# A minibinder for an Actinomyces I36 peptidase inhibitor

The binder covers a patch of β-strands, the loops around them and the C-terminal tail of its target, a peptidase inhibitor family I36 protein from Actinomyces. Nothing here has been measured: all structures and effects on binding are computed.

Target: MSTTLIPRLTSLTSIVLLTVGALSAPAAAAQTQSAQPVEQNGVCEYGEICLYYGSDATGSLSDFSSDHGIDDYGDSPTDCYKFISPGAGQGQCIKNNAESLVDNSDLDVSMHTSGPAEGHTYMTQLFGMTSSYPSYPQNFDDYLKNYNGSHIVFKGI

Starting binder: MDEVDEKLLKIAEKLQESIQEASEISKENPELKDEIKEIKRKIESIIAEIALILLGRNPEAYSKLKFNLKDVFV

A model of the two together, with the target as the first chain:
Amino acid sequence: MSTTLIPRLTSLTSIVLLTVGALSAPAAAAQTQSAQPVEQNGVCEYGEICLYYGSDATGSLSDFSSDHGIDDYGDSPTDCYKFISPGAGQGQCIKNNAESLVDNSDLDVSMHTSGPAEGHTYMTQLFGMTSSYPSYPQNFDDYLKNYNGSHIVFKGI
Amino acid sequence: MDEVDEKLLKIAEKLQESIQEASEISKENPELKDEIKEIKRKIESIIAEIALILLGRNPEAYSKLKFNLKDVFV
């Protein structure tokens, strides 16, 4: 009775952990600055402004290059900007149908109501990139939420 | 384009000049950079309101705003 067992320290420590730490460098940080982002691909890339169906960047998104504004998102189902990524609102027109954005562009963006022809007051809300990339979600104020019609982009002068 | 549109364009052009002056202050006084950034954002907000009014009134005037304020708009 009683065999003294030598404690077998087979710690197969976690060599697997090394692979996680070494590679994954959120390649997002090394995300190459391709000459320009790919708009309307449903991915909120660096240099893009991304409109979301839901608040807090929830649901489907529509992504725009920051090298131009959009004068009218459009309200025709066959001729409008749409939510593209998987999620709530996917395939719907984004006009009067967005609740938040992520600004990954380093630039200020003014979001605009669709205006009196659409039954809304002329109102704007200004957004800027937050202190980090990826930027965190910014909710539209009540006068803009689901009343969005257009946006313009400012140079950083 | 009517007289109202022209006056709104002129207001926006003066506001662009104010942004340019604010940028010069920030460049020469780095310790004010954050405060000047907020001043510029307030001016940008006013320009955005003018832009939205013109977009709703006269798309051609809105296009002219973007051309005339090319130092402010992308």

Helix 2 of the 74-residue binder lies across the strands, helix 3 reaches target D71, and the C-terminal loop pairs with the backbone of target V153 and K155. Each step applies substitutions to the best design so far. Substituted residues always belong to the binder.

## Helix 2 and its flanking contacts

Step 1 combines E44W and V72L. E44 touches target F154 and the like-charged D108, while V72 touches target F154 and pairs with the K155 backbone. Predicted binding is greatly diminished, and no reliable pose emerges. Two larger side chains may crowd F154.

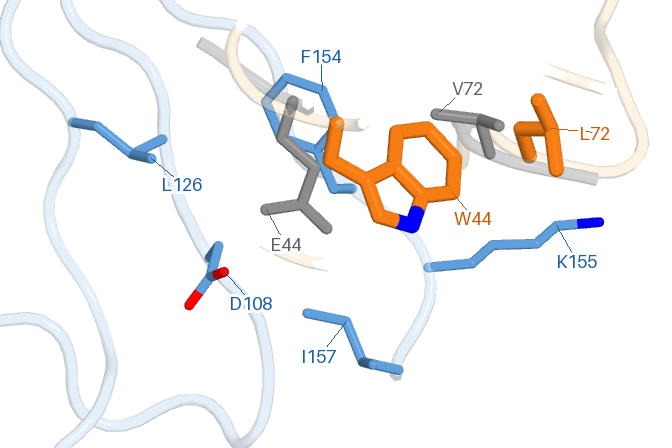
E44W and V72L near target D108, F154 and K155, with old side chains gray, new ones orange and target residues blue. Only one of the repeated predictions is pictured each time, with dashes for its possible hydrogen bonds; a bond that most other predictions lack is treated as absent in the text.

Step 2 pairs E44T with V74E. V74 rests against target D67, V153, F154 and K155. The variant is predicted to associate far less readily than the starting design. Its placement is uncertain, but a carboxylate at position 74 could repel target D67.

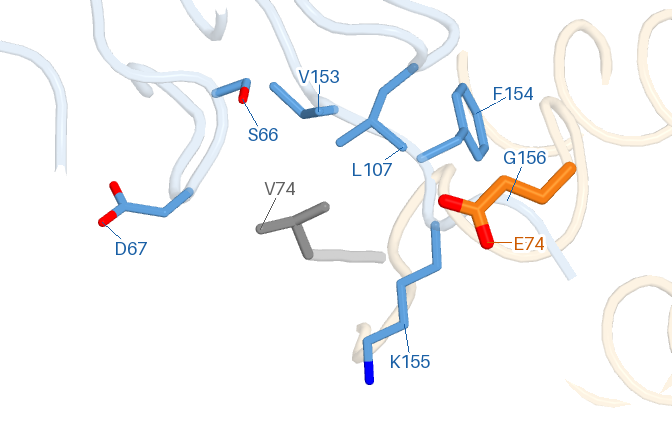
V74E overlaid on the earlier pose, near target D67, V153 and K155.

Step 3 makes K40I, E44L, L52Y and V72I. K40 hydrogen-bonds to the backbone of target I157, and L52 sits against target H112, Y122, M123 and T124. When these are introduced, modelled binding is sharply weakened. No dependable complex forms; isoleucine cannot make the lysine's hydrogen bond, and tyrosine may be too bulky at position 52.

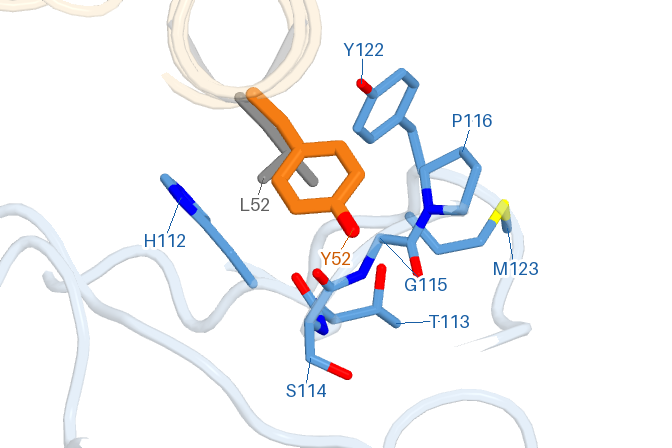
L52Y on the earlier pose, beside target H112, Y122 and M123.

Step 4 tries A48Q, A51M, Y62Q and K66E. A48 contacts target F154, A51 grazes target I152, and Y62 and K66 hold target D71 by a hydrogen bond and a salt bridge. The computed complex seems much more loosely bound, with no settled arrangement. Charge reversal facing D71 and crowding at the two alanine sites are both plausible causes.

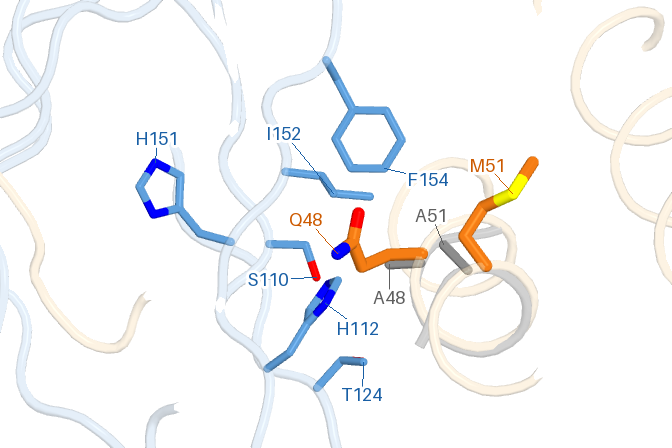
A48Q and A51M on the earlier pose, near target T124, I152 and F154.

Step 5 brings Q20Y, S23V, E44L and A48H. Q20 has no lasting target contact, S23 brushes target I157, and E44 and A48 both meet target F154. With these in place, the target is expected to be engaged far worse. The pose is unresolved, though histidine may need more room than position 48 offers.

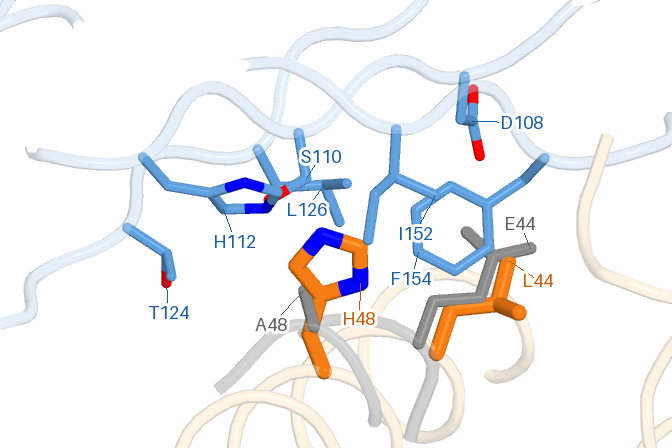
A48H and E44L near target D108, T124 and F154.

Step 6 introduces I19A, R41Y, L55I and D71V. I19 touches target I157, and R41 lies on target L126 and forms a salt bridge with D108; binder L55 and D71 make only glancing contacts. Predicted binding drops steeply. Without a trustworthy pose, the loss cannot be traced to one substitution.

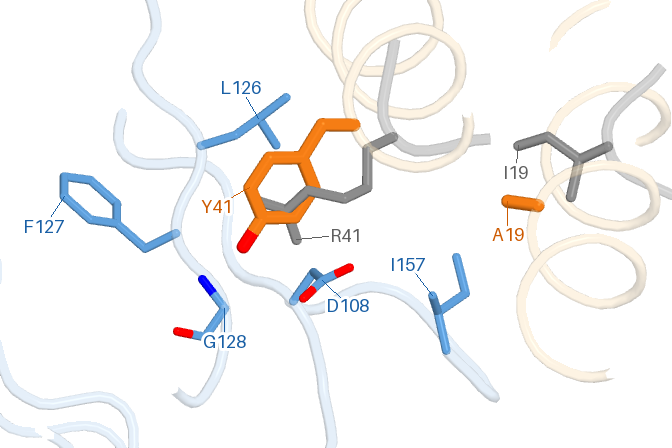
R41Y and I19A near target D108, L126 and I157.

Step 7 makes K10E, E44H, S63K and N68D. Of the old residues, only E44, against target D108 and F154, has steady contacts. The variant is modelled as associating much less readily and finds no clear placement. Histidine may suit the F154 surface poorly, or the charge changes may disturb the binder itself.

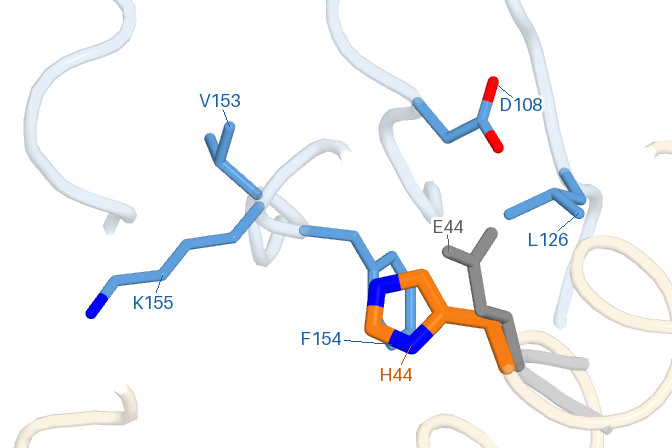
E44H on the earlier pose, near target D108, L126 and F154.

Step 8 combines E44L and E49D. E44 sits by target D108 and F154, and E49 leans on target T124. When the pair is introduced, predicted binding is greatly improved, and both are carried forward. L44 packs against target F154 and I157, D49 hydrogen-bonds to T124, and binder K37 now reaches I157. Leucine probably relieves repulsion from D108 while covering nonpolar surface, and the shorter aspartate may better meet the threonine hydroxyl. Neither is tested alone, and E44L does not rescue steps 3 and 5.

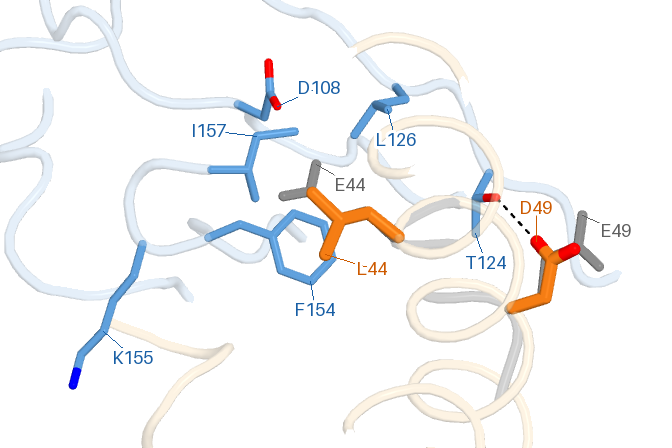
E44L and E49D with target D108, T124, F154 and I157.

## The strand face and the target's tail

Step 9 applies D49A, L52I, Y62W and F73Y to this new design. D49 and Y62 hydrogen-bond to target T124 and D71 respectively, L52 lies by target H112, and F73 covers target I152 and F154. The modelled complex seems far looser and lacks a convincing pose. Removing the D49 hydrogen bond or adding a hydroxyl to a nonpolar contact could contribute.

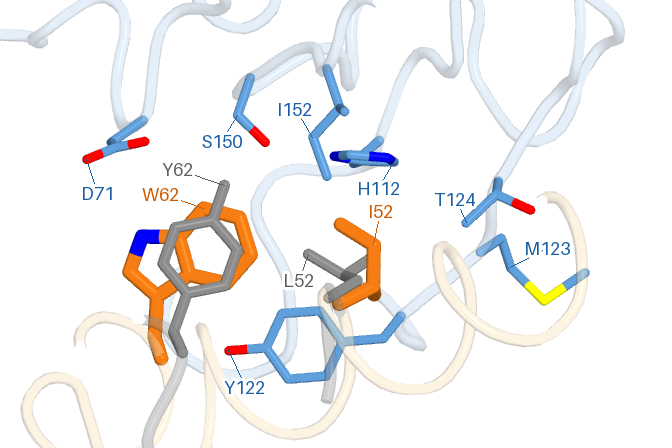
L52I and Y62W near target D71, H112, Y122 and I152.

Step 10 makes A51G and I53V. A51 skims target I152, and I53 rests on target Y122. With these in place, predicted engagement is much worse. Neither new residue keeps a steady contact, and binder K37, A48 and Y62 lose their I157 contact, T124 contact and D71 hydrogen bond respectively. Valine may be too short, and glycine may loosen the helix.

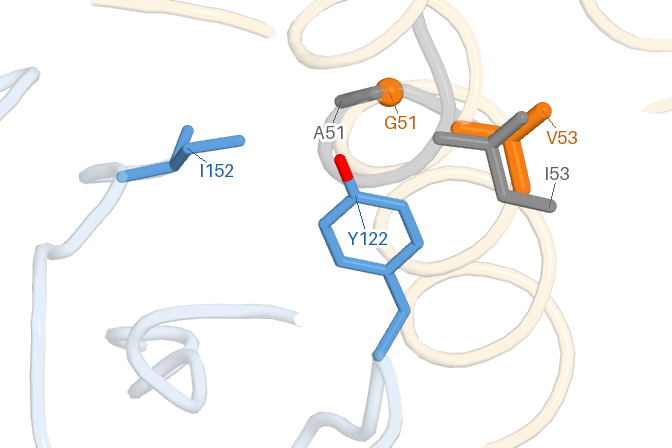
I53V and A51G beside target Y122 and I152.

Step 11 pairs K37L with V72L. K37 touches target I157, while V72 holds target F154 and K155. Computed binding is greatly diminished. The binder adopts a different pose in which neither leucine has a stable partner. As in steps 1 and 3, the loop may not accommodate more than valine at position 72.

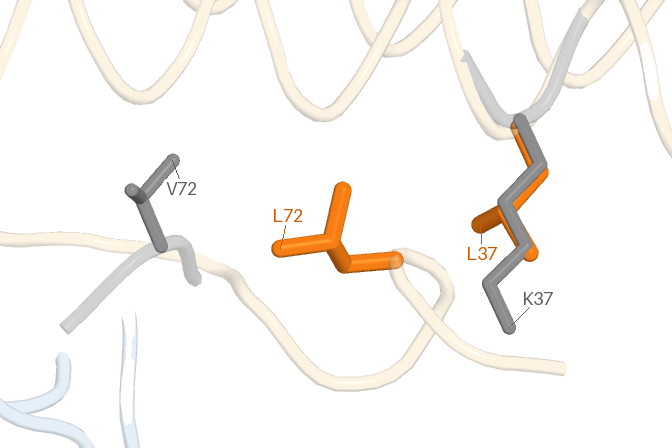
V72L and K37L, with the old binder laid onto the new pose and no target residue close enough to draw.

Step 12 tries R41M and V74D. R41 contacts target L126 and I157 and pairs with D108; V74 lies beside target D67. The variant is expected to associate far less readily, and its position is undetermined. It probably suffers from both a missing salt bridge and an acid near D67.

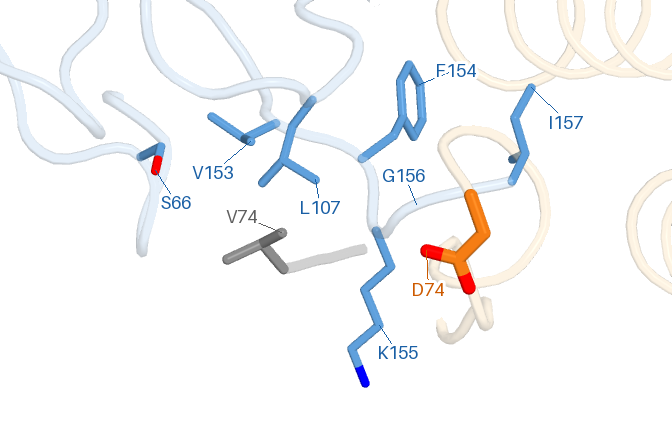
V74D on the earlier pose, near target V153, F154 and K155.

Step 13 combines L44I, L52F, I53V and K66I. L44 covers target F154 and I157, L52 and I53 share target Y122, and K66 pairs with target D71. When these are introduced, predicted binding is severely weakened. No firm pose is found; bulk at position 52 or the removed salt bridge may be responsible.

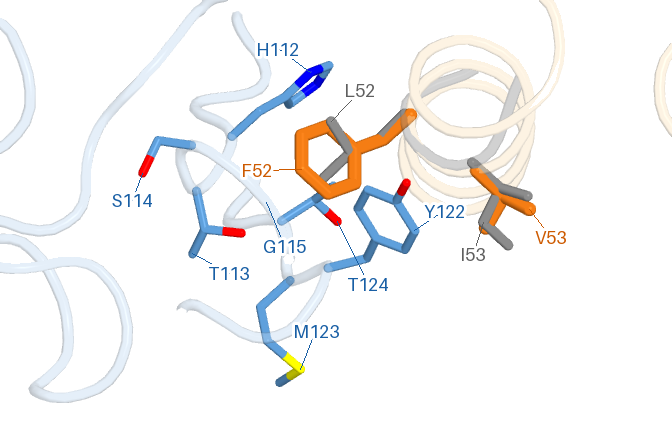
L52F and I53V on the earlier pose, near target H112, Y122 and T124.

## Around target L126, Y122 and D71

Step 14 makes A22L, R41Y, A48E and L55I. A22 has no regular partner, R41 pairs with target D108, A48 meets target T124 and F154, and L55 touches target D71. The computed complex seems much more loosely bound, with no reliable geometry. Burying glutamate against F154 is a likely cost.

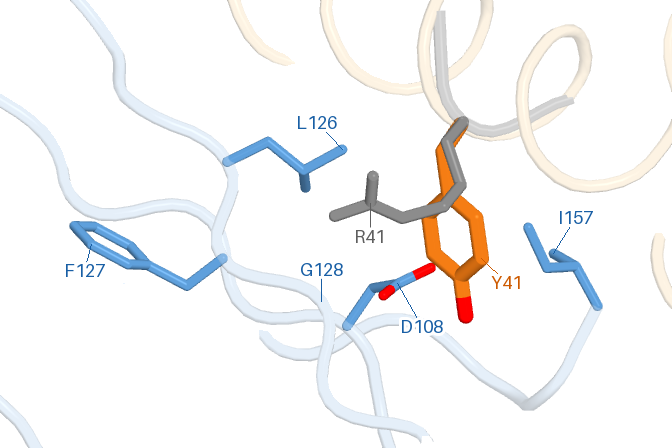
R41Y on the earlier pose, near target D108, L126 and I157.

Step 15 brings K37S, R41F, S45V and F73L. K37 and R41 both reach target I157, S45 grazes target T124 and L126, and F73 spans target I152 and F154. With these in place, the target is predicted to be engaged far worse. F41 lies on target D108, L126 and G128, and V45 on L126, but S37 has no steady contact and L73 keeps only F154. Binder V72 also loses F154, so the new packing probably cannot offset a loosened loop.

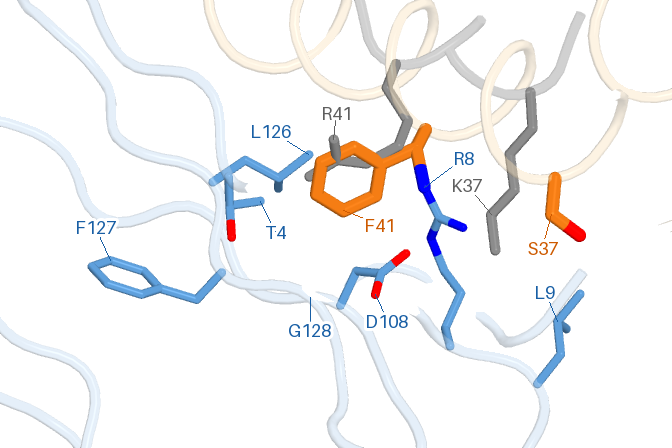
R41F and K37S near target D108, L126 and G128.

Step 16 pairs L52G with S63K. L52 presses on target H112, Y122, M123 and T124, whereas S63 has no steady partner. Predicted binding is enhanced, and both substitutions are kept. G52 only brushes the target, and K63 stays out of the interface. Binder R57 gains target Y122 and L44 gains target D108, while K37 and R41 lose some packing. Removing the leucine may let the helix settle differently, though the contacts do not clearly explain the gain.

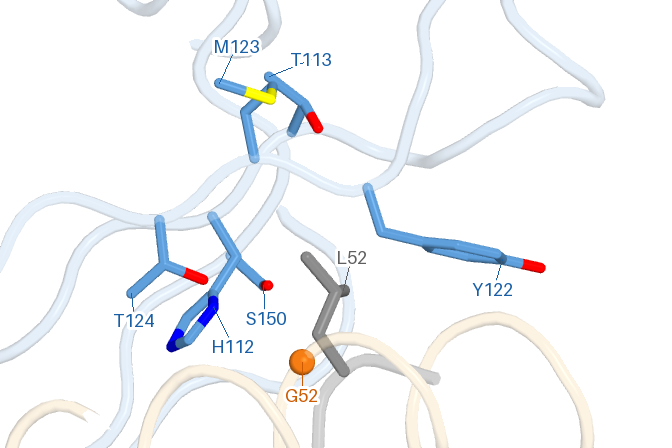
L52G beside target H112, Y122, M123 and T124.

Step 17 tries Y62R and V74D. Y62 now rests on target I152, and V74 still lies against target D67 and V153 through K155. The variant is predicted to associate much less readily than the best design so far and has no credible pose. An acid at position 74 is again suspect, as is the loss of the aromatic ring on I152.

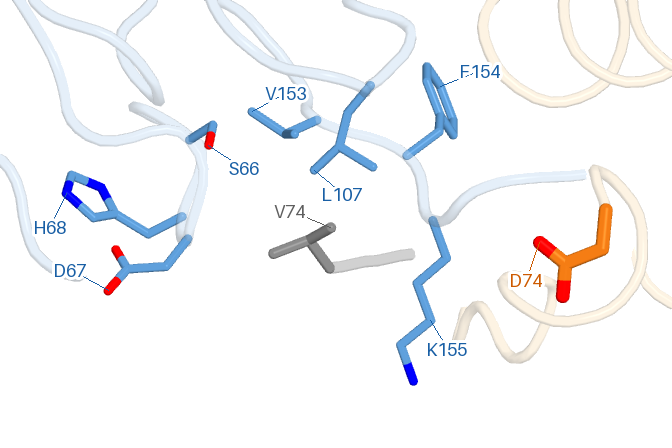
V74D on the earlier pose, near target D67, V153 and K155.

Step 18 makes S45T, I53T, L55K and D71L. I53 contacts target Y122 and L55 contacts target D71, while binder S45 and D71 skim target L126 and K155 respectively. When these are introduced, modelled binding is strongly weakened. K55 hydrogen-bonds to target S150 and the target D71 backbone, and binder Y62 and K66 regain their bonds to that aspartate. However, neither T53 nor binder R57 holds Y122, suggesting that the added polar bonds do not repay the lost packing.

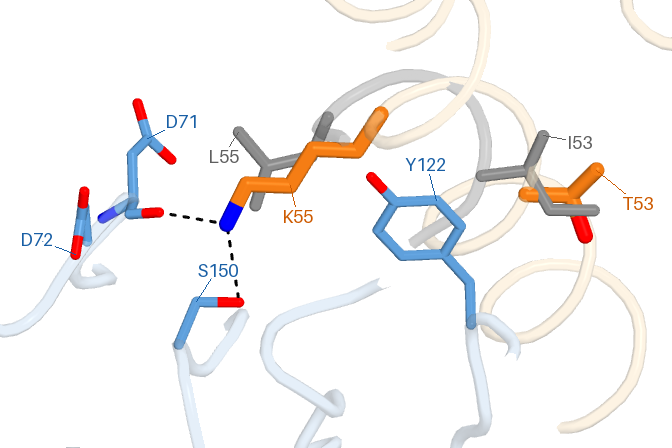
L55K and I53T near target D71, Y122 and S150.

Step 19 combines Q16N, R41Y, S45K and F67E. R41 pairs with target D108 and touches I157, S45 lightly meets target L126, and Q16 and F67 have no lasting target contacts. The predicted complex seems more tightly bound, and all four are kept. Y41 lies across target D108, L126 and T130, and K45 along target T124 and L126; N16 and E67 stay off the interface. Binder L44 also reaches L126, and the D49 hydrogen bond to T124 is re-formed. Broader coverage of L126 probably outweighs the lost salt bridge, but steps 6 and 14 show that R41Y does not ensure a gain.

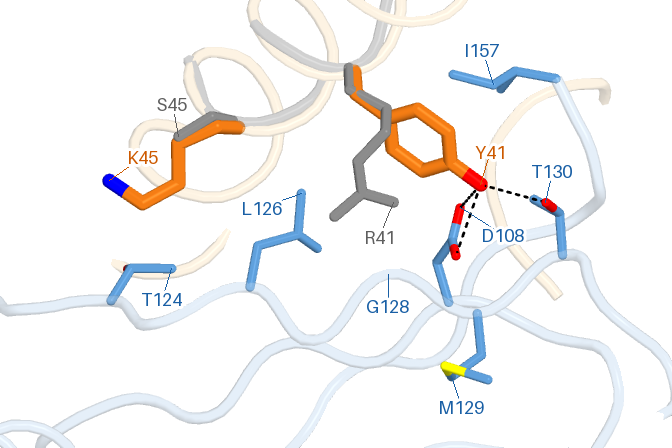
R41Y and S45K near target D108, T124, L126 and T130, with the old binder laid onto the new pose.

## The whole interface

The best design overall carries Q16N, R41Y, E44L, S45K, E49D, L52G, S63K and F67E, and is predicted to bind far better than the start, in a confidently modelled pose.

Final binder: MDEVDEKLLKIAEKLNESIQEASEISKENPELKDEIKEIKYKILKIIADIAGILLGRNPEAYKKLKENLKDVFV

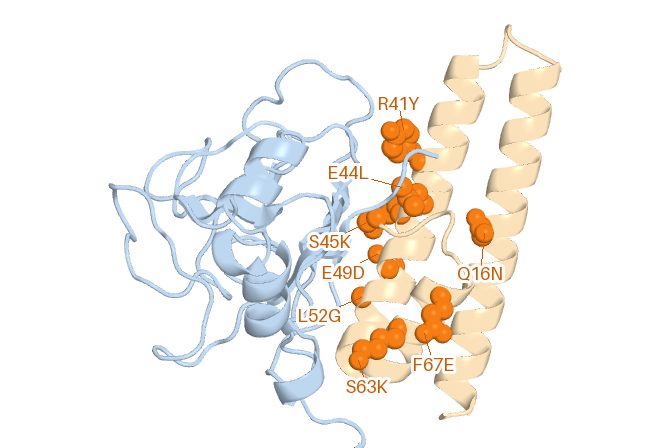
The final complex, with the target pale blue, the binder pale orange and side chains that differ from the start as orange spheres.

The predictions favor a helix 2 that covers target L126, F154 and I157. That means leucine at binder position 44, a small alanine at 48, and tyrosine at 41 together with a long side chain such as lysine at 45. Further along, they favor a short hydrogen-bond acceptor at 49 for target T124, little bulk at 52, and isoleucine at 53 for target Y122. Binder K40 hydrogen-bonds to the target's terminal backbone, while L55 and Y62 rest on target D71 and I152.

They also favor leaving binder V72, F73 and V74 intact, as a nonpolar loop that packs around target F154 and pairs with the neighboring backbone. The changes to avoid are acids at 74, larger residues at 48 or 72, aromatics at 52 and shorter side chains at 53; an acid at 44, next to target D108, is best replaced. Because every step changes several residues, these preferences are inferred from combinations.